The target is Product YvyE from Negativicoccus succinicivorans.

Target sequence: MYFSIKEPFHYETVIKKSRFICDLIPVNDAEEAKDALATIRKRYYDATHHCSALRLGTTGTLQEQSNDDGEPAGTAGRPMLHVLQQRDLTNLLAVVTRYFGGIKLGTGGLTRAYGGTLAESVSAAPIVAYVAHHRYSVQIPYDLLGALENAWKDMPYIIIDRQFTDNVRFTMDVPATTAVAFEQNLTELTAARAVWQKDPERLLMIDYDLIK

Starting minibinder sequence: SPLSFEEYLRILYDLLKQVIALEASADGDPARIAFLKAQYAKNMVELYKVLERKRRRNRRMRARGIDPNS

Predicted complex (target, then binder):
């Protein structure tokens, strides 16, 4: 399970006459992040600073990078990376482009401006969750249907389809965290008469605003 | 009052982090792991109820000629 964004998001603010432009770009690897950063640098070619923070992967594979891009060391990339860390966001490149507006902010002011601009951008962006599931095909005899559906009633199992032939076939999505318990429950409730197949783990996107 | 979609997501994330940490630990208690997985399942059911409640509301709004995303 991880949090990210579905699509690129743009946010902009002004702090002491300086313009801070935040672009959030979903990325799957370091090469996509490099290409996305290059695109942002071309778009804002006349800006002096394109500061960035990157998180890729999850526990065990997590990669993090930050870049101050000519701002004083530790004033841009690290505050931005901290925001991504605190919000548990990954597979995401954040770029904050600055156009200087004539008022110097100092190191404390820059730290707050870069971190704050990113925090505001993330708060405004439609955040989605990616949750690991397995798809199951489950076949049972009809005499078990009532007991099995009653047992599933209060479980986080998504019944996608039911087919009624000489047996009952379910297509279901089951959270990966609960998959072992699901299989044990099937074995116990059906006295091992259920026949099932498990597809490889897939990330399902859970987005409240996309529910139709 | 029921929790929001975002609140349930944060609960699920925190539960998952605890499960991963205990499963990676040499001292991870199987009974504690099973309890946390049961709590995860319970909160995932509540998240799905929140989504289904929104799906029903959206169907009612469309039946009345209202765009639920406006």
């Amino acid at each position: 399970m991880y949090f990210s964004i579905k699509e690129p998001f743009h946010y902009e603010t002004v702090i002491k006459k300086s313009r801070f432009i935040c672009d959030l770009i979903p990325v799957n690897d370091a090469e996509e992040a490099k290409d996305a950063l290059a695109t942002i640098r071309k778009r804002y070619y006349d800006a002096t600073h394109h500061c960035s923070a990157l998180r890729l992967g999850t526990t065990g594979t997590l990669q993090e990078q930050s870049n101050d891009d000519g701002e004083p060391a530790g004033t841009a990339g690290r505050p931005m990376l901290h925001v991504l860390q605190q919000r548990d966001l990954t597979n995401l490149l954040a770029v904050v482009t600055r156009y200087f507006g004539g008022i110097k902010l100092g190191t404390g002011g820059l730290t707050r401006a870069y971190g704050g601009t990113l925090a505001e951008s993330v708060s405004a962006a439609p955040i989605v969750a990616y949750v690991a599931h397995h798809r199951y095909s489950v076949q049972i005899p009809y005499d078990l249907l009532g007991a099995l559906e009653n047992a599933w009633k209060d479980m986080p199992y998504i019944i996608i389809d039911r087919q009624f032939t000489d047996n009952v076939r379910f297509t279901m999505d089951v959270p990966a965290t609960t998959a072992v318990a699901f299989e044990q429950n099937l074995t116990e409730l059906t006295a091992a008469r259920a026949v099932w197949q498990k597809d490889p783990e897939r990330l399902l996107m859970i987005d409240y605003d996309l529910i139709k | 009052s029921p929790l929001s979609f975002e609140e349930y997501l944060r609960i699920l994330y925190d539960l998952l982090k605890q499960v991963i940490a205990l499963e990676a630990s040499a001292d991870g208690d199987p009974a504690r792991i099973a309890f946390l997985k049961a709590q995860y399942a319970k909160n995932m059911v509540e998240l799905y109820k929140v989504l289904e409640r929104k799906r029903r509301r959206n169907r009612r709004m469309r039946a009345r000629g209202i765009d639920p995303n406006s």

Every structure described here, and every gain, loss or tie, is computed rather than measured.

## Mutant 1: L9E and R55D

I'd call L9E with R55D a heavy loser for predicted binding. In the starting binder, L9 on helix 1 rests against target F3 and A129, and R55 on helix 2 against target I211. The mutant cannot be placed reliably. Acids probably suit these nonpolar surfaces poorly, though neither change is tested alone. The start remains the incumbent.

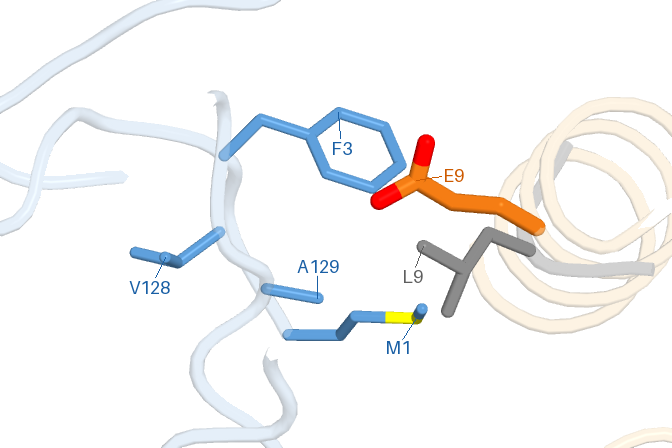
L9E laid onto the earlier pose, with the old side chain gray, the new one orange, and target M1, F3, V128 and A129 blue. Only one of the repeated predictions is pictured each time, with dashes for its possible hydrogen bonds; the description keeps to bonds found in a majority of the models.

## Mutant 2: L16E

Upon L16E, the complex is predicted to form far more readily. This helix 1 leucine only leans on target M1, whereas glutamate keeps that contact and hydrogen-bonds to the M1 backbone, which likely explains the gain. Binder Y40 also reaches target T178. This mutant becomes the incumbent.

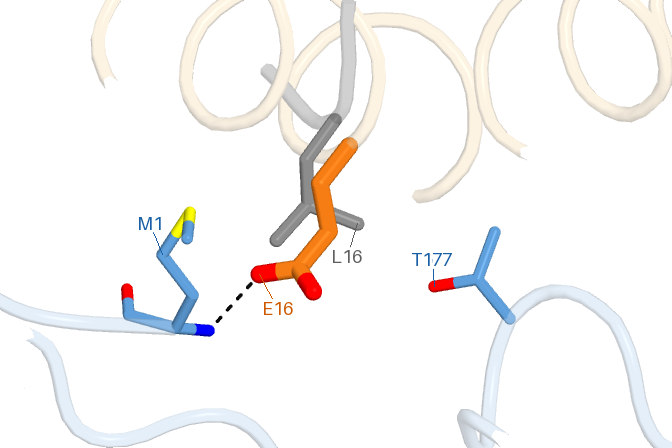
L16E beside target M1 and T177.

## Mutant 3: R10Y and Y13R

Introduce R10Y and Y13R into helix 1 and you get no real shift in modelled binding. The salt bridge to target D88 passes from binder position 10 to 13, which still covers target M1 and F3. Binder Y10 and E6 both engage target R87, to no net benefit. Neither change is kept.

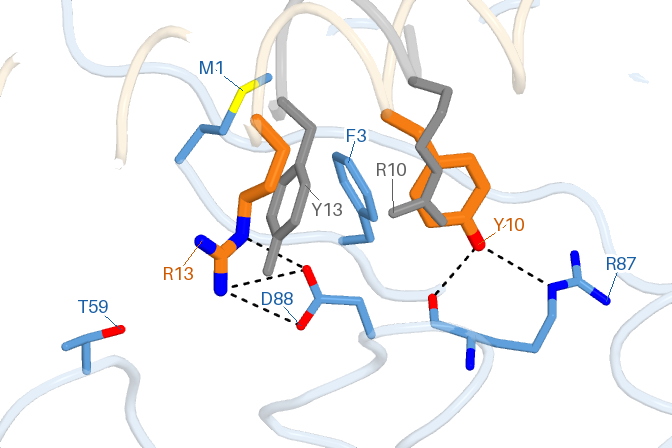
R10Y and Y13R with target M1, F3, R87 and D88.

## Mutant 4: L9V

For L9V, the computed verdict is an equivalent binder. The shorter valine loses target A129 but holds target F3, suggesting that a smaller hydrophobic group suffices. A new salt bridge from binder K17 to target D88 may also compensate. L9 stays.

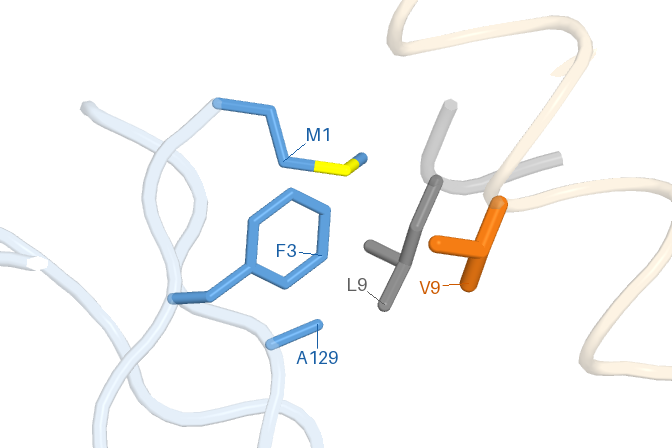
L9V near target M1, F3 and A129.

## Mutant 5: K54E

Carrying K54E, the binder is expected to be weaker than the incumbent. The helix 2 lysine lies against target Y208 and I211 and hydrogen-bonds to the Y208 backbone; glutamate retains only I211. It cannot donate that bond, and nearby target D209 may repel it. K54 stays.

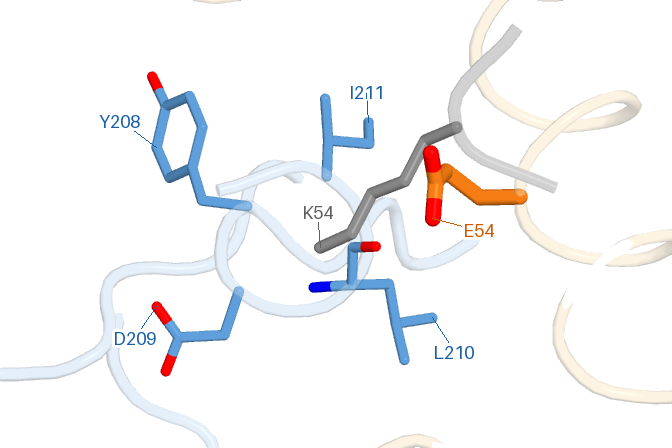
K54E alongside target Y208, D209, L210 and I211.

## Mutant 6: R10Q

I'd call R10Q neutral for predicted binding. Glutamine gives up the salt bridge to target D88 and finds no lasting partner. Binder K17 pairs with D88 instead, which may be why the loss costs so little. The incumbent stands.

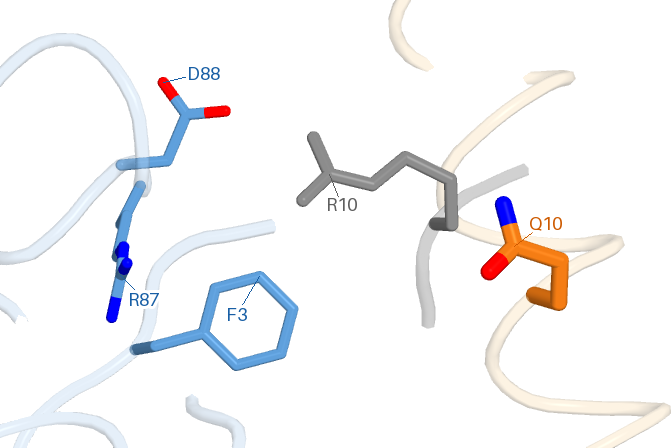
R10Q with target F3, R87 and D88.

## Mutant 7: Y40S

Upon Y40S, the modelled complex forms about as readily. The helix 2 tyrosine spans target T177 and T178, while serine reaches only T177. The binder shifts, bringing its A41 and M44 onto target T178 and pulling its L47 and V50 off target I206 and Y208. These effects may cancel, and Y40 is retained.

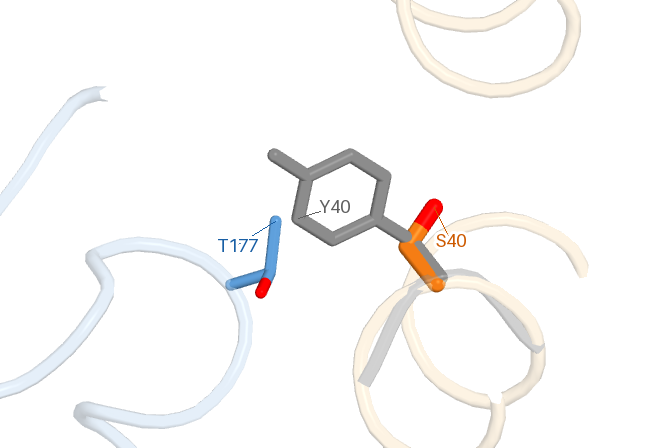
Y40S by target T177, with the old binder laid onto the new pose.

## Mutant 8: Y13K and K54S

Introduce Y13K with K54S and you get a decline in predicted binding. Binder K13 keeps the tyrosine's neighbors and forms a salt bridge with target D88. Binder S54 loses target Y208, hydrogen bond included, and other helix 2 contacts fall away. The resemblance to K54E points toward position 54, without isolating it. Both changes are dropped.

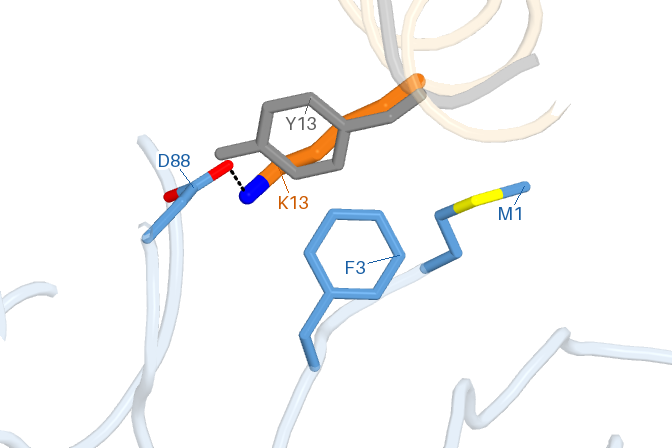
Y13K against target M1, F3 and D88.

## Mutant 9: Y13F

The verdict on Y13F is a binder of equivalent predicted strength. Phenylalanine still sits against target M1, F3 and D88 but lacks the hydroxyl that bonds to D88, so that bond appears dispensable. The incumbent keeps Y13.

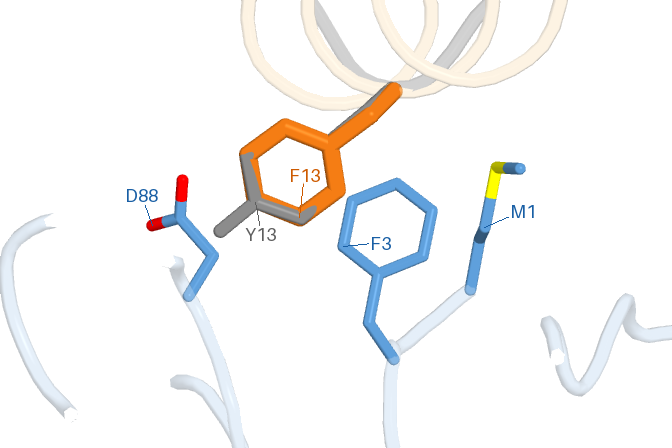
Y13F beside target M1, F3 and D88.

## Mutant 10: Y48Q

Carrying Y48Q, the binder is predicted to be stronger than the incumbent. The helix 2 tyrosine hydrogen-bonds to target H133 and contacts P156 and I158. Glutamine stays on P156, in a target loop, and bonds to its backbone. That may be the better polar match, even though binder L47 and V50 lose contacts. Y48Q joins L16E in the incumbent.

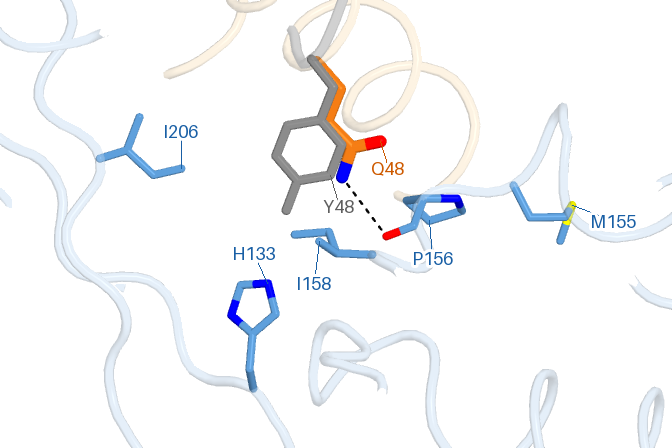
Y48Q among target H133, M155, P156 and I158.

## Mutant 11: Y40N and R62K

I'd call Y40N with R62K a loser by a wide margin for computed binding. In the incumbent, Y40 covers target T177 and T178, and R62 grazes target K212; the mutant has no dependable placement. Since Y40S was tolerated in an earlier background, losing the ring is not an obvious cause, and the contacts leave the result unexplained. Neither change is kept.

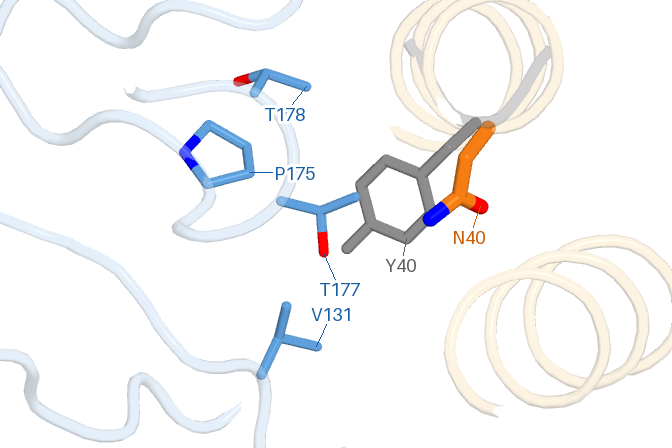
Y40N laid onto the earlier pose, near target V131, P175, T177 and T178.

## Mutant 12: K37I and K54M

With K37I and K54M in helix 2, the complex is expected to form about as readily. Binder position 37 trades a faint touch on target T177 for packing against T178, and position 54 moves from target Y208 to I211. In this incumbent K54 lacks its earlier hydrogen bond, so there may be less to lose. Both lysines stay.

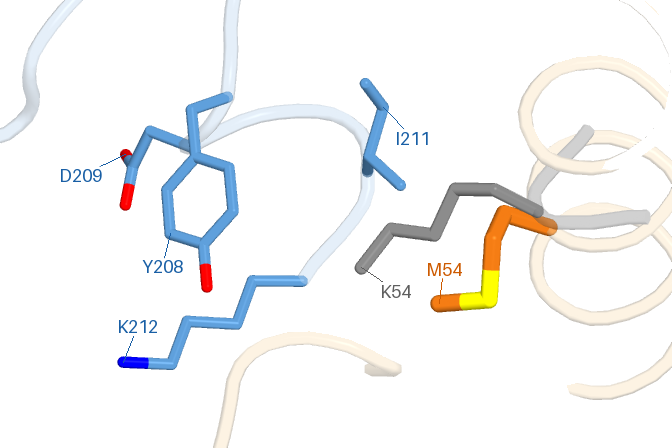
K54M with target Y208, D209, I211 and K212.

## Mutant 13: E16L

Introduce E16L and you get a steep decline in predicted binding. Leucine cannot make glutamate's hydrogen bond to the target M1 backbone, and no convincing arrangement of the complex emerges. This mirrors mutant 2, now with Q48 present. E16 stays.

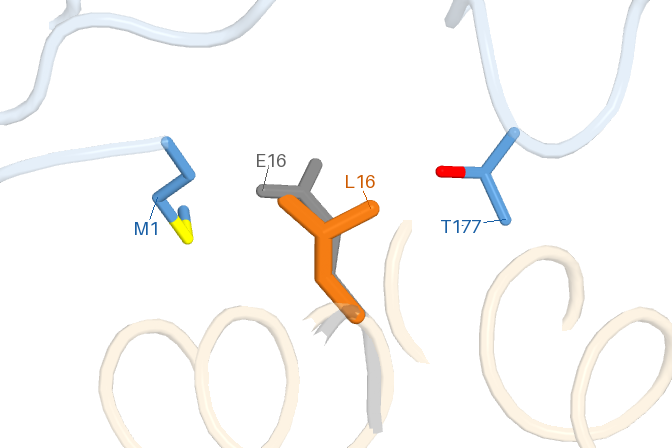
E16L laid onto the earlier pose, beside target M1 and T177.

## Mutant 14: N69Y

For N69Y, the modelled verdict is an equivalent binder. The asparagine, in the binder's terminal loop, only brushes target D209. Tyrosine lies against target D209 and L210 and bonds to the backbones of D209 and I211. These additions bring no clear gain, perhaps because ordering a loose tail has a cost. N69 is retained.

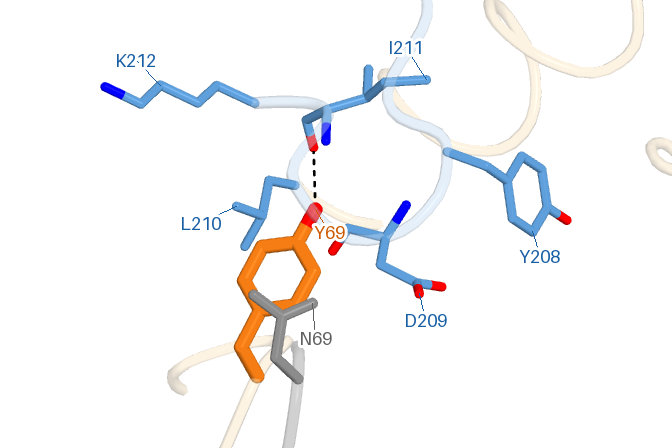
N69Y alongside target D209, L210 and I211.

## Mutant 15: E16M

Carrying E16M, the binder is expected to be far weaker than the incumbent. Glutamate both touches and hydrogen-bonds to target M1, while the mutant has no trustworthy pose. Methionine offers similar reach without the carboxylate, suggesting that polar chemistry matters more here than size. E16 again stays.

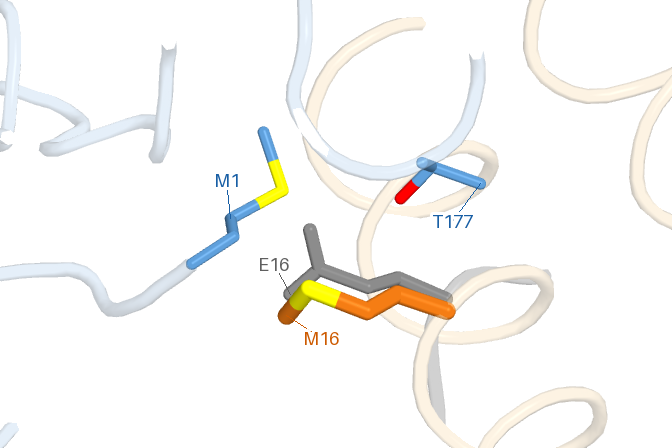
E16M laid onto the earlier pose, near target M1 and T177.

## Mutant 16: F5V and E6M

I'd call F5V with E6M a winner for predicted binding. Early in helix 1, position 5 switches from target I206 and Y208 to L210 and I211. Position 6, previously without a steady partner, now spans target F3 and I211. Binder L9 also reaches I211, and binder E16 bonds to target T177. A more continuous hydrophobic patch may explain the gain, though the credit cannot be divided. Both changes enter the incumbent.

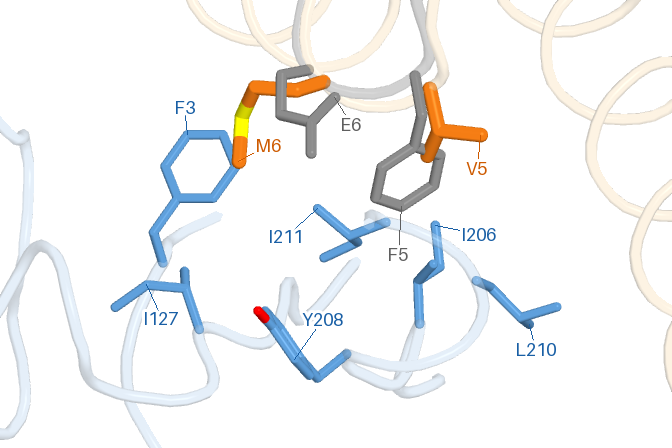
F5V and E6M among target F3, I206, Y208, L210 and I211.

## Mutant 17: V5A and Y13A

Upon V5A and Y13A, the complex is predicted to form about as readily. Binder A5 scarcely reaches target L210 and I211, and A13 keeps target M1 but loses F3 and D88. Binder K17 replaces R10 as the salt bridge partner of D88. Neighboring residues may carry enough of the packing to spare both larger side chains. The incumbent is unchanged.

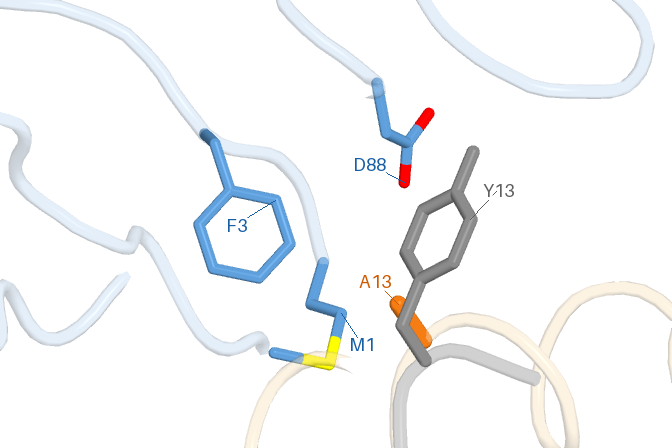
Y13A with target M1, F3 and D88.

## The resulting design

The best design is mutant 16, which carries F5V, E6M, L16E and Y48Q and is predicted to bind far better than the start.

Final sequence: SPLSVMEYLRILYDLEKQVIALEASADGDPARIAFLKAQYAKNMVELQKVLERKRRRNRRMRARGIDPNS

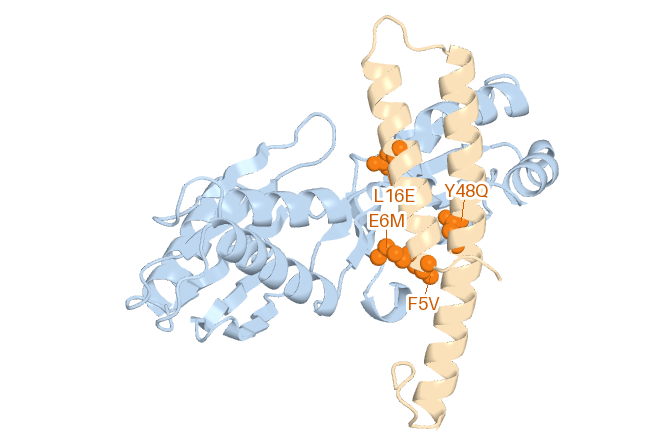
The whole final complex, with the target pale blue, the binder pale orange and the side chains that differ from the start as orange spheres.

## What this target wants

The predictions most clearly favor glutamate at binder position 16, hydrogen-bonded to the target M1 backbone and, in the final model, to T177. Leucine and methionine fare far worse there. They also favor glutamine over tyrosine at position 48, facing the backbone of target P156.

On helix 1, they favor hydrophobic side chains against target F3, A129, L210 and I211: V5 and M6 as a pair, with leucine or valine at position 9. On helix 2, lysine at 54 suits the target's C-terminal backbone, though methionine is tolerated alongside K37I. Binder positions 10 and 13 accept varied side chains, and extra contacts from 69 earn nothing evident.

The predictions argue against glutamate at binder position 54. They also disfavor the pairs Y13K with K54S and, more strongly, L9E with R55D and Y40N with R62K, although no single change within these pairs can be assigned the blame.